# Substitutions in a minibinder against a phage gp6-like connector protein

The target is a phage gp6-like head-tail connector protein, from a family that helps join a phage's head to its tail.

Target sequence: MLELIKGKLKIDGNEEDTVIQLLIDGAKEALLGSGVPESEKALYKIAVITHVLLNYENQDKSLNVPALKQSLEITILQLRDYNNGDNHESK

Starting binder, 72 residues: SPSEEEIKILKRRARSIRILINYLEWFLKMLEESEESGGGSDEIRKFMDEIKEVMKDMKEKYDSLKEKIESS

Computed backbone of the complex, before any changes:
């Protein structure tokens, strides 16, 4: 996971590894709160990476933040659909 | 025979799947460019193959939804 994100962000060296790992852990917690538990699914990995990109390179012109947010929302909905989970609404 | 409201839901779903397919294509292309730059690994290639499989599944879902919408 960390190495895929570093490759995507074109980060050389290890100076940001701790920050990126914190962003990865935060992304997993946010996804779990949205009803998406951790899995080995490719879409889950993409959702984590997209969440990290939104929080790491939000100021970079090479990334379209509104499109990334929309793609993340759709990815979350598809992952929830895969789980066939009941629509758990907060009681 | 789905209702008009059910058709609207199907159309929204199809659009969302199309957006996701386009995002996966973009994501895959960026991984391919990284691999050509000499950073290729078995883990990255496996991930790219998994993305291609998800795209295939999403395209099949898109086609199925499109047929349901057009047959209404």
């Amino acid at each position: 996971m960390l190495e895929l994100i570093k490759g995507k962000l074109k980060i050389d060296g290890n100076e940001e590894d701790t920050v990126i790992q914190l962003l990865i852990d935060g992304a997993k917690e946010a996804l779990l709160g949205s009803g998406v538990p951790e899995s080995e699914k490719a879409l889950y990995k993409i959702a984590v990476i997209t969440h990290v990109l939104l929080n790491y390179e939000n100021q970079d012109k090479s990334l379209n933040v509104p499109a990334l947010k929309q793609s993340l929302e759709i990815t979350i909905l598809q992952l929830r659909d895969y789980n066939n989970g009941d629509n758990h609404e907060s009681k | 025979s789905p209702s008009e409201e059910e058709i609207k839901i199907l159309k929204r779903r199809a659009r969302s799947i199309r957006i996701l397919i386009n995002y996966l294509e973009w994501f895959l292309k960026m991984l391919e460019e990284s691999e050509e730059s000499g950073g290729g690994s078995d883990e990255i290639r496996k991930f790219m193959d998994e993305i291609k499989e998800v795209m295939k599944d999403m395209k099949e879902k898109y086609d199925s939804l499109k047929e349901k919408i057009e047959s209404s």

The site is largely helical, with hydrophobic target residues such as Leu4, Ile46, Ile49, Leu68 and Ile74 alongside charged ones such as Lys8, Lys45 and Asp81. The binder covers it with two helices joined by a loop.

All structures and outcomes here are computed, so however plausible, none is a measurement. Substitutions always refer to the binder, and each candidate is compared with the parent, the best design up to that point.

## What does p.Arg13Lys + p.Ser16Asn + p.Gly39Arg do?

This candidate outperforms the starting design in silico and becomes the parent. On the first helix, Lys13 gives up arginine's salt bridge to target Asp81, while Asn16 rests against target Ile74 as serine did. Loop position 39 makes no lasting contact before or after, so the contacts leave the gain unexplained.

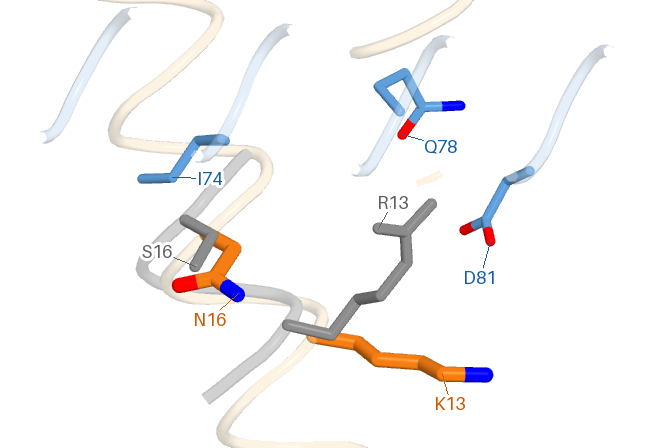
p.Arg13Lys and p.Ser16Asn near target Ile74, Gln78 and Asp81, with old side chains gray, new ones orange and target residues blue. In every panel, a dashed line is a polar contact in that particular model; a bond that most other predictions lack is treated as absent in the text.

## How does p.Tyr23Phe + p.Asp42Lys + p.Ile51Thr fare?

The trio is predicted to strengthen binding and is carried forward. Phe23 loses tyrosine's hydrogen bond to target Thr50 but still nestles among Ile46, Thr50, Leu68 and Ser71, suggesting that the ring matters more than the hydroxyl. On the second helix, position 42 stays clear of the target, and Thr51 only grazes target Ile46, where isoleucine packed. No single substitution can be credited.

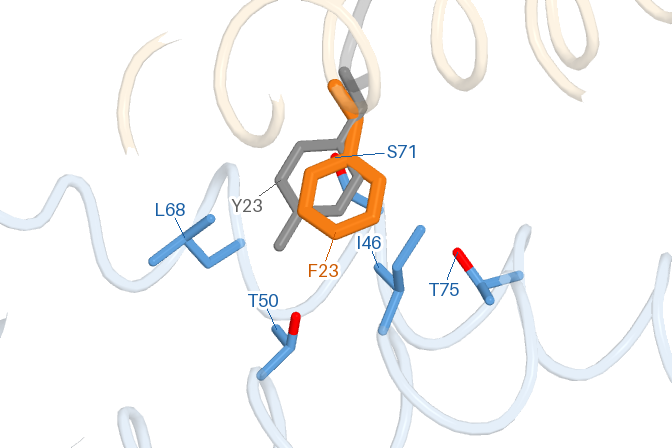
p.Tyr23Phe among target Ile46, Thr50, Leu68 and Ser71.

## What happens with p.Glu50Phe?

It underperforms badly in silico, and the parent stays. Glu50, on the second helix, only brushes target Ala42 and Lys45 in this parent, yet with phenylalanine the binder cannot be placed reliably. A bulky, uncharged ring may be a poor neighbour for the lysine.

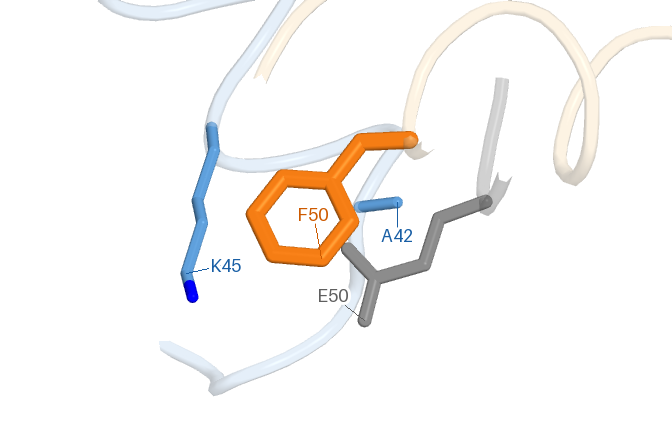
p.Glu50Phe beside target Ala42 and Lys45.

## What comes of p.Trp26Met + p.Arg39Gln + p.Thr51Val?

Predicted binding weakens, and the set is dropped. In the parent, Trp26 on the first helix lies against target Leu63 and Leu68, and Arg39 now meets target Gly7 and forms a salt bridge with Asp12. Met26 and Gln39 keep none of this, while Val51 makes only glancing contact. Losing the ring or the charge could outweigh the salt bridge that appears between binder Glu50 and target Lys45.

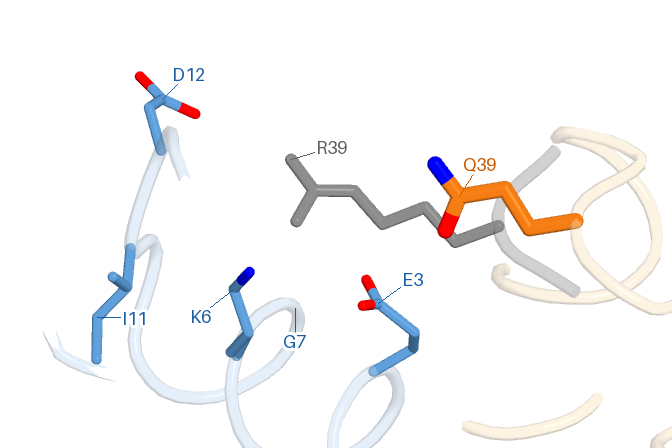
p.Arg39Gln near target Gly7, Ile11 and Asp12.

## What is the effect of p.Ser34Ile?

The candidate outperforms its parent in silico and replaces it. Serine, late in the first helix, has no stable partner, whereas isoleucine reaches target Gly7 and Lys8. Glycine leaves backbone exposed and lysine has a long hydrocarbon stem, both plausible resting places for a nonpolar side chain. Binder Leu20, Arg39 and Ile44 also gain contacts, with target Thr75, Lys10 and Leu4 respectively.

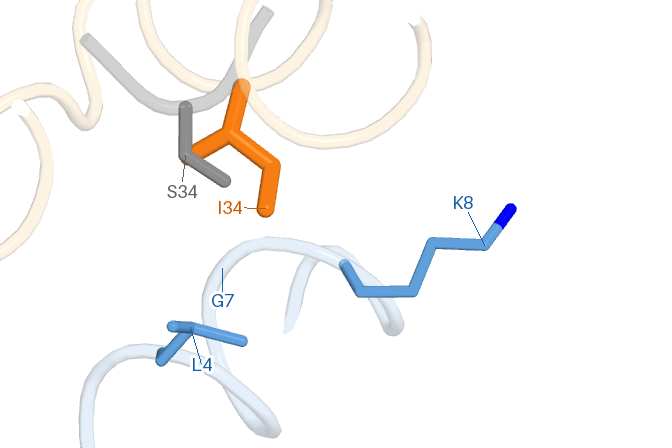
p.Ser34Ile beside target Leu4, Gly7 and Lys8.

## Where does p.Leu24Ala + p.Ile34Val + p.Arg39Gln lead?

Binding is predicted to weaken sharply, so the parent stands. The complex is too uncertain to show new contacts. The substitutions shrink Leu24, which skimmed target Leu43 and Ile46, shorten Ile34 over Gly7 and Lys8, and remove the charge that paired with Asp12. Any of these could contribute.

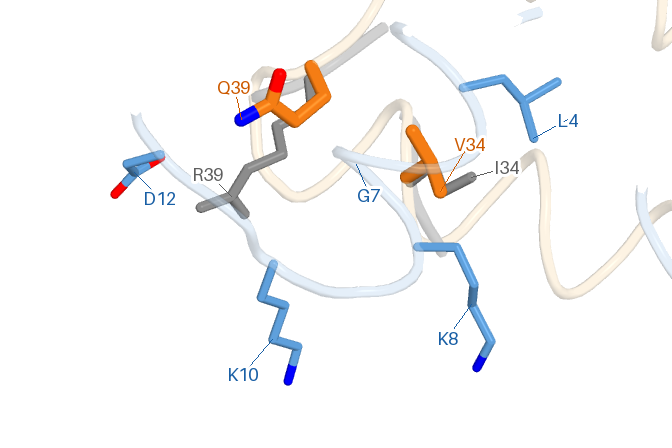
p.Arg39Gln and p.Ile34Val near target Gly7, Lys8, Lys10 and Asp12.

## How does p.Ile17Thr + p.Phe23Val + p.Arg39Tyr compare?

It falls far below the parent in silico and is discarded, with no dependable binding arrangement. Ile17 was only marginally in touch with target Gln78. The likelier costs are that valine cannot span the phenylalanine's site between target Ile46 and Leu68, and that tyrosine offers no charge to Asp12.

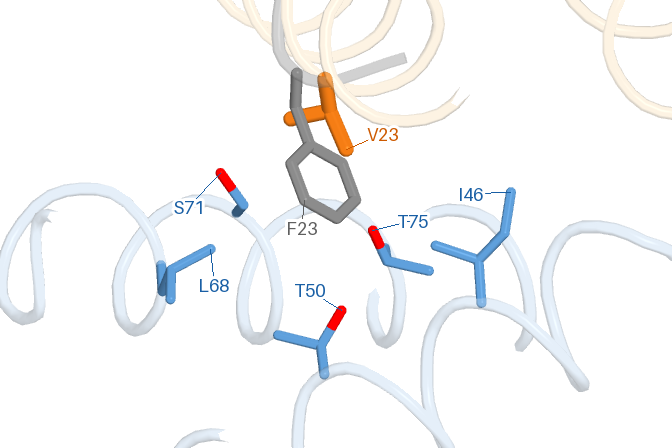
p.Phe23Val among target Ile46, Thr50, Leu68 and Ser71.

## What does p.Ile44Thr + p.Phe47Leu + p.Met48Leu change?

Together these are predicted to strengthen binding, giving a new parent. All lie on the second helix. Leu47 keeps phenylalanine's contacts with target Leu4, Ala42 and Lys45 but lets go of Ile46 and Ile49. Thr44 loosens its hold on Leu4, and position 48 stays off the interface.

Elsewhere, binder Glu43 meets target Met1 and binder Glu50 forms a salt bridge with target Lys45, though binder Lys46 also approaches that like charge. The smaller side chains may let the helix settle differently, but their effects cannot be separated.

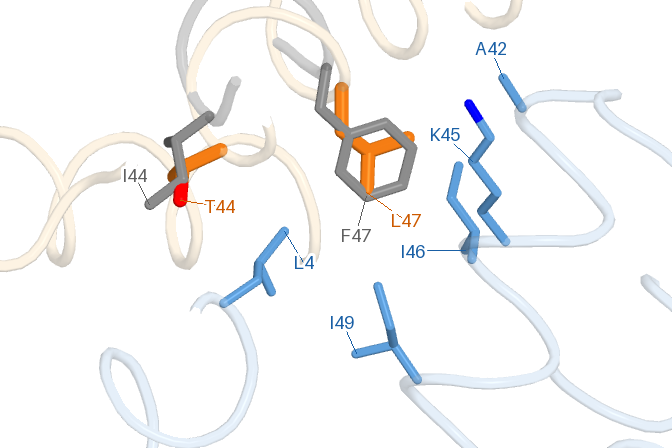
p.Phe47Leu and p.Ile44Thr near target Leu4, Ala42, Lys45, Ile46 and Ile49.

## What follows from p.Leu20Lys + p.Arg39Glu + p.Val54Phe?

A large predicted loss of binding rules this candidate out, and its position on the target is uncertain. Lysine brings charge where Leu20 leaned on target Thr75 and Gln78, and Glu39 would be expected to repel target Asp12. Phenylalanine adds bulk where Val54 lightly touched target Ala42 and Leu43.

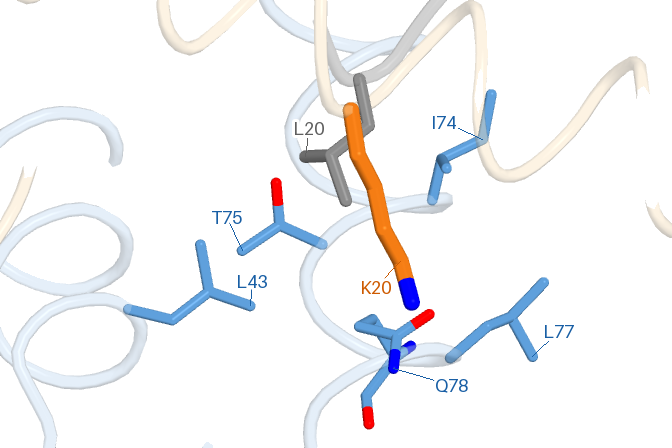
p.Leu20Lys, overlaid on the parent's pose, near target Ile74, Thr75 and Gln78.

## What about p.Glu60Val?

Predicted binding is essentially unchanged, and the parent is retained. Neither side chain at this second-helix position engages the target. Binder Val54 gains contact with target Leu43, to no evident benefit.

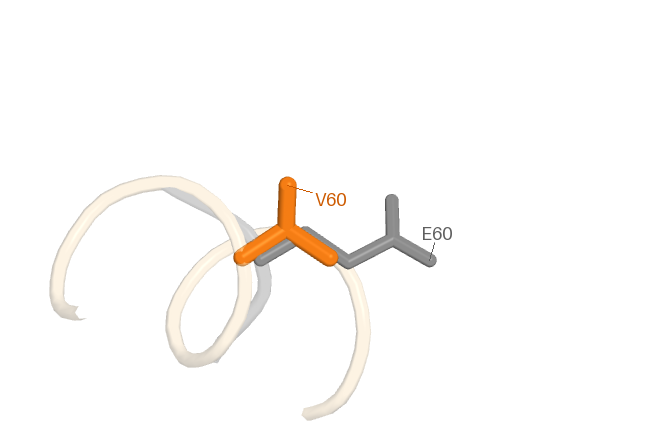
p.Glu60Val, with no target residue near enough to draw.

## How does p.Glu5Lys + p.Ile7Leu + p.Ser72Asn perform?

It roughly matches the parent in silico and is not adopted. Positions 5 and 7 lie early in the first helix and 72 ends the chain. None holds the target before or after, which probably explains why even a charge reversal passes unnoticed.

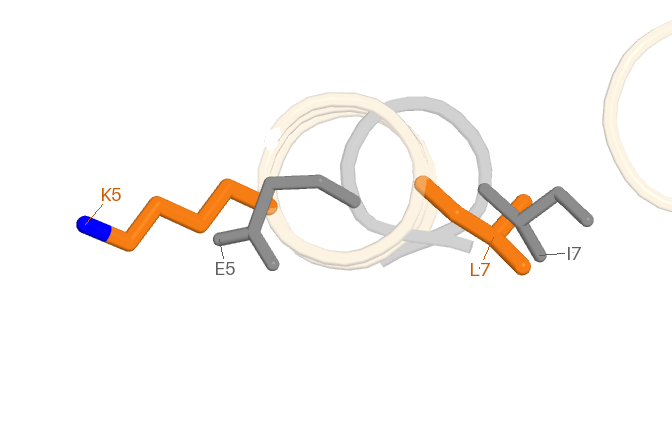
p.Glu5Lys and p.Ile7Leu, with no target residue in drawing range.

## What results from p.Met30Tyr + p.Ile34Thr + p.Glu50Asp?

The combination underperforms by a wide margin in silico and is set aside. Tyr30 keeps methionine's contact with target Lys8, but the smaller, more polar Thr34 retains only Gly7. Asp50 loses the salt bridge to target Lys45 despite keeping its charge, suggesting that reach matters too. Binder Leu20, Leu31 and Glu43 also shed contacts.

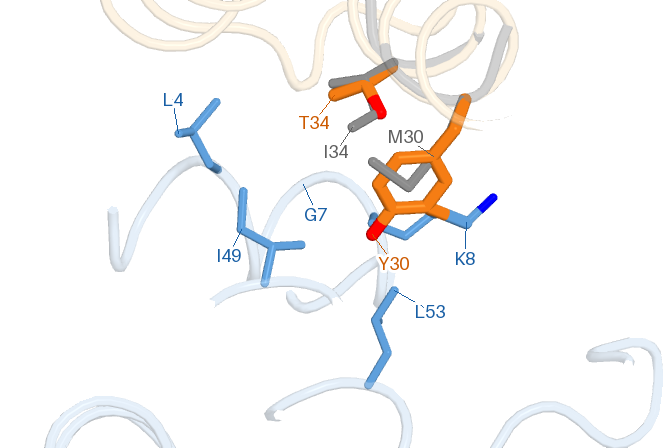
p.Ile34Thr and p.Met30Tyr near target Leu4, Gly7 and Lys8.

## What does p.Glu43Tyr + p.Glu50Ala + p.Thr51Tyr bring?

These are predicted to weaken binding greatly and are not kept. No trustworthy complex emerges. In the parent, Glu43 hydrogen-bonds to the backbone of target Met1, Glu50 pairs with target Lys45, and Thr51 sits against target Ile46. Removing both acids may undo the polar links, and Tyr51 may crowd the interface.

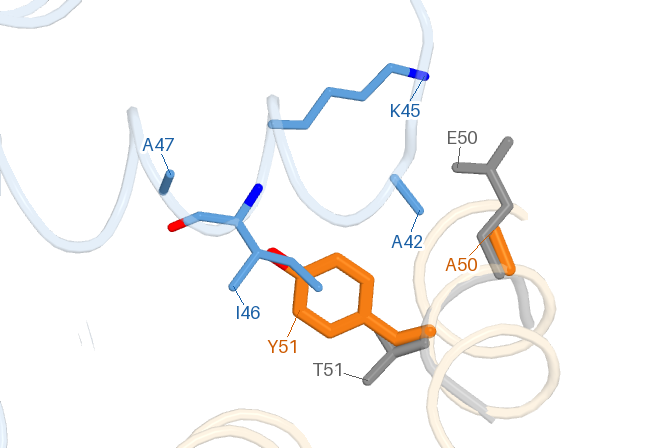
p.Thr51Tyr and p.Glu50Ala, overlaid on the parent's pose, near target Ala42, Lys45 and Ile46.

## How does p.Leu20Ile + p.Lys46Glu + p.Glu50Arg turn out?

The parent stays, as this candidate underperforms it heavily in silico. Ile20 keeps target Gln78 and trades Thr75 for Ile74. Glu46 removes a like charge near target Lys45 but finds no partner. Arg50 hydrogen-bonds to the backbone of target Glu40, yet replaces the Lys45 salt bridge with likely repulsion. Binder Leu47 and Thr51 lose packing as well.

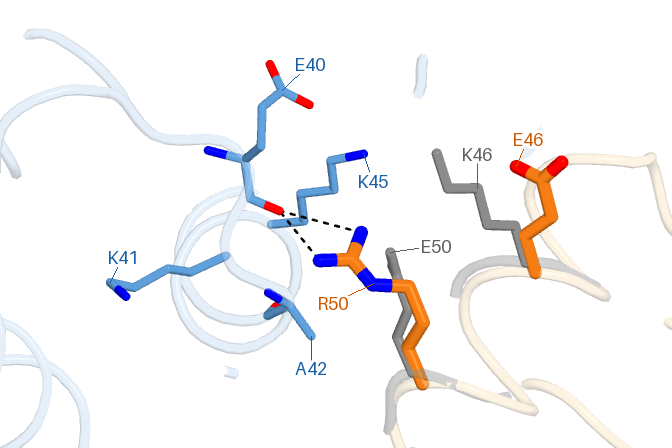
p.Glu50Arg and p.Lys46Glu near target Glu40, Ala42 and Lys45.

## What happens with p.Met30Trp + p.Leu47Lys + p.Glu50Gln?

Predicted binding drops steeply, and the candidate is passed over. Its placement is unresolved, so only the old contacts offer clues. Tryptophan adds bulk beside target Lys8, Lys47 puts charge where leucine met target Leu4, Ala42 and Lys45, and Gln50 neutralizes the partner of Lys45.

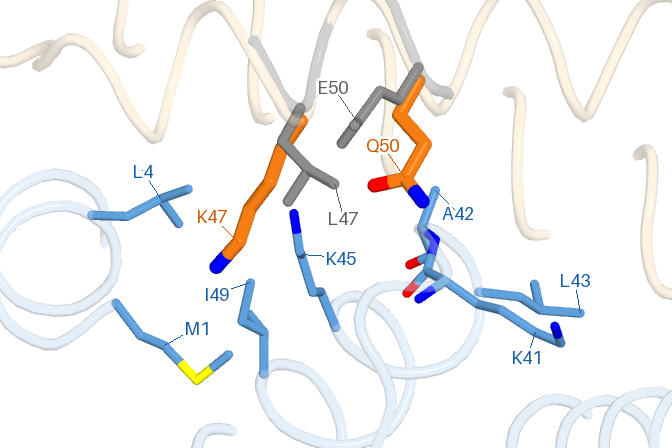
p.Leu47Lys and p.Glu50Gln, overlaid on the parent's pose, near target Leu4, Ala42 and Lys45.

## What does p.Ser72Asn do alone?

It makes no appreciable difference in silico, so the parent remains. The binder's terminal residue has no lasting target contact as either serine or asparagine.

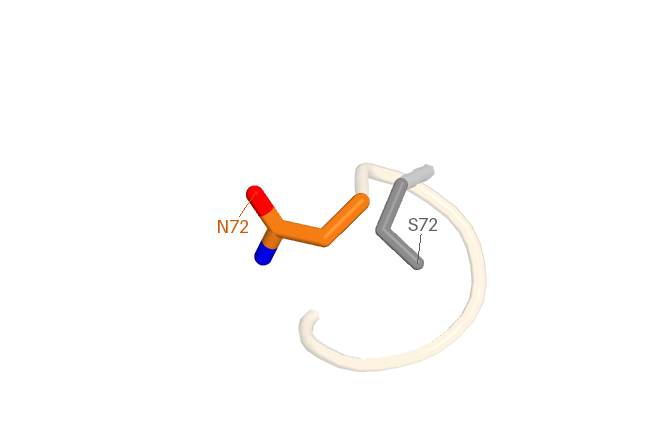
p.Ser72Asn, with no target residue close enough to show.

## How does p.Ile19Val + p.Ile34Phe + p.Leu47Glu fare?

Binding is predicted to be much weaker, and the set is left behind without a reliable model of the complex. Valine shortens the side chain facing target Ile74, and phenylalanine may be too large over target Gly7 and Lys8. Glu47 could in principle attract target Lys45, but it puts charge beside nonpolar Leu4 and Ala42.

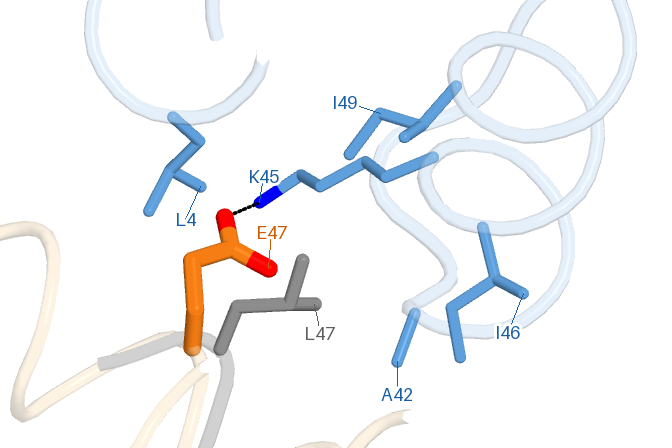
p.Leu47Glu among target Leu4, Ala42 and Lys45.

## The resulting design

The overall best carries p.Arg13Lys + p.Ser16Asn + p.Tyr23Phe + p.Ser34Ile + p.Gly39Arg + p.Asp42Lys + p.Ile44Thr + p.Phe47Leu + p.Met48Leu + p.Ile51Thr. It far outperforms the starting design in silico, and its interface is predicted with confidence.

Final sequence: SPSEEEIKILKRKARNIRILINFLEWFLKMLEEIEESGRGSKETRKLLDETKEVMKDMKEKYDSLKEKIESS

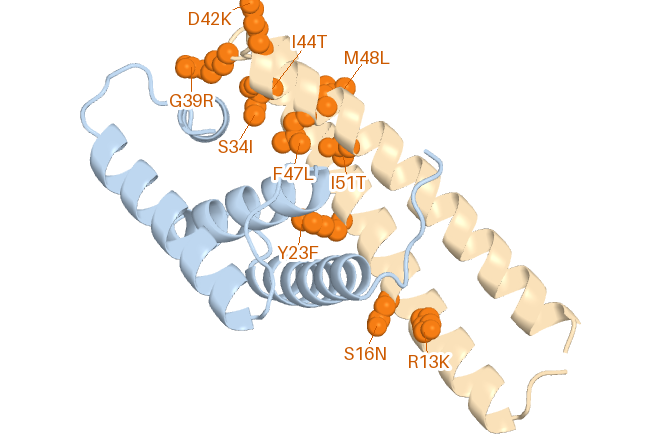
The whole final complex, with the target pale blue, the binder pale orange and side chains that differ from the start as orange spheres.

## What this target wants from a binder

The predictions favor a nonpolar face on the binder's first helix: Ile19 and Leu20 toward target Ile74, Thr75 and Gln78, and aromatic rings at 23, 26 and 27 over target Ile46, Ile49 and Leu68. Met30, Leu31 and Ile34 extend this face to target Leu4, Gly7 and Lys8, and isoleucine at 34 is the only gain traced to a single substitution. On the second helix, Leu47 and Thr51 provide compact packing.

They also favor binder Arg39 facing target Asp12 and binder Glu50 facing target Lys45. Every candidate replacing either underperforms in silico, although only p.Glu50Phe is tested alone.

The models argue against charge at binder positions 20 and 47, a small side chain at 23, and bulky rings at 34 and 51, with the caveat that each appears only alongside other substitutions. Positions 5, 7, 60 and 72 seem indifferent to the changes tried.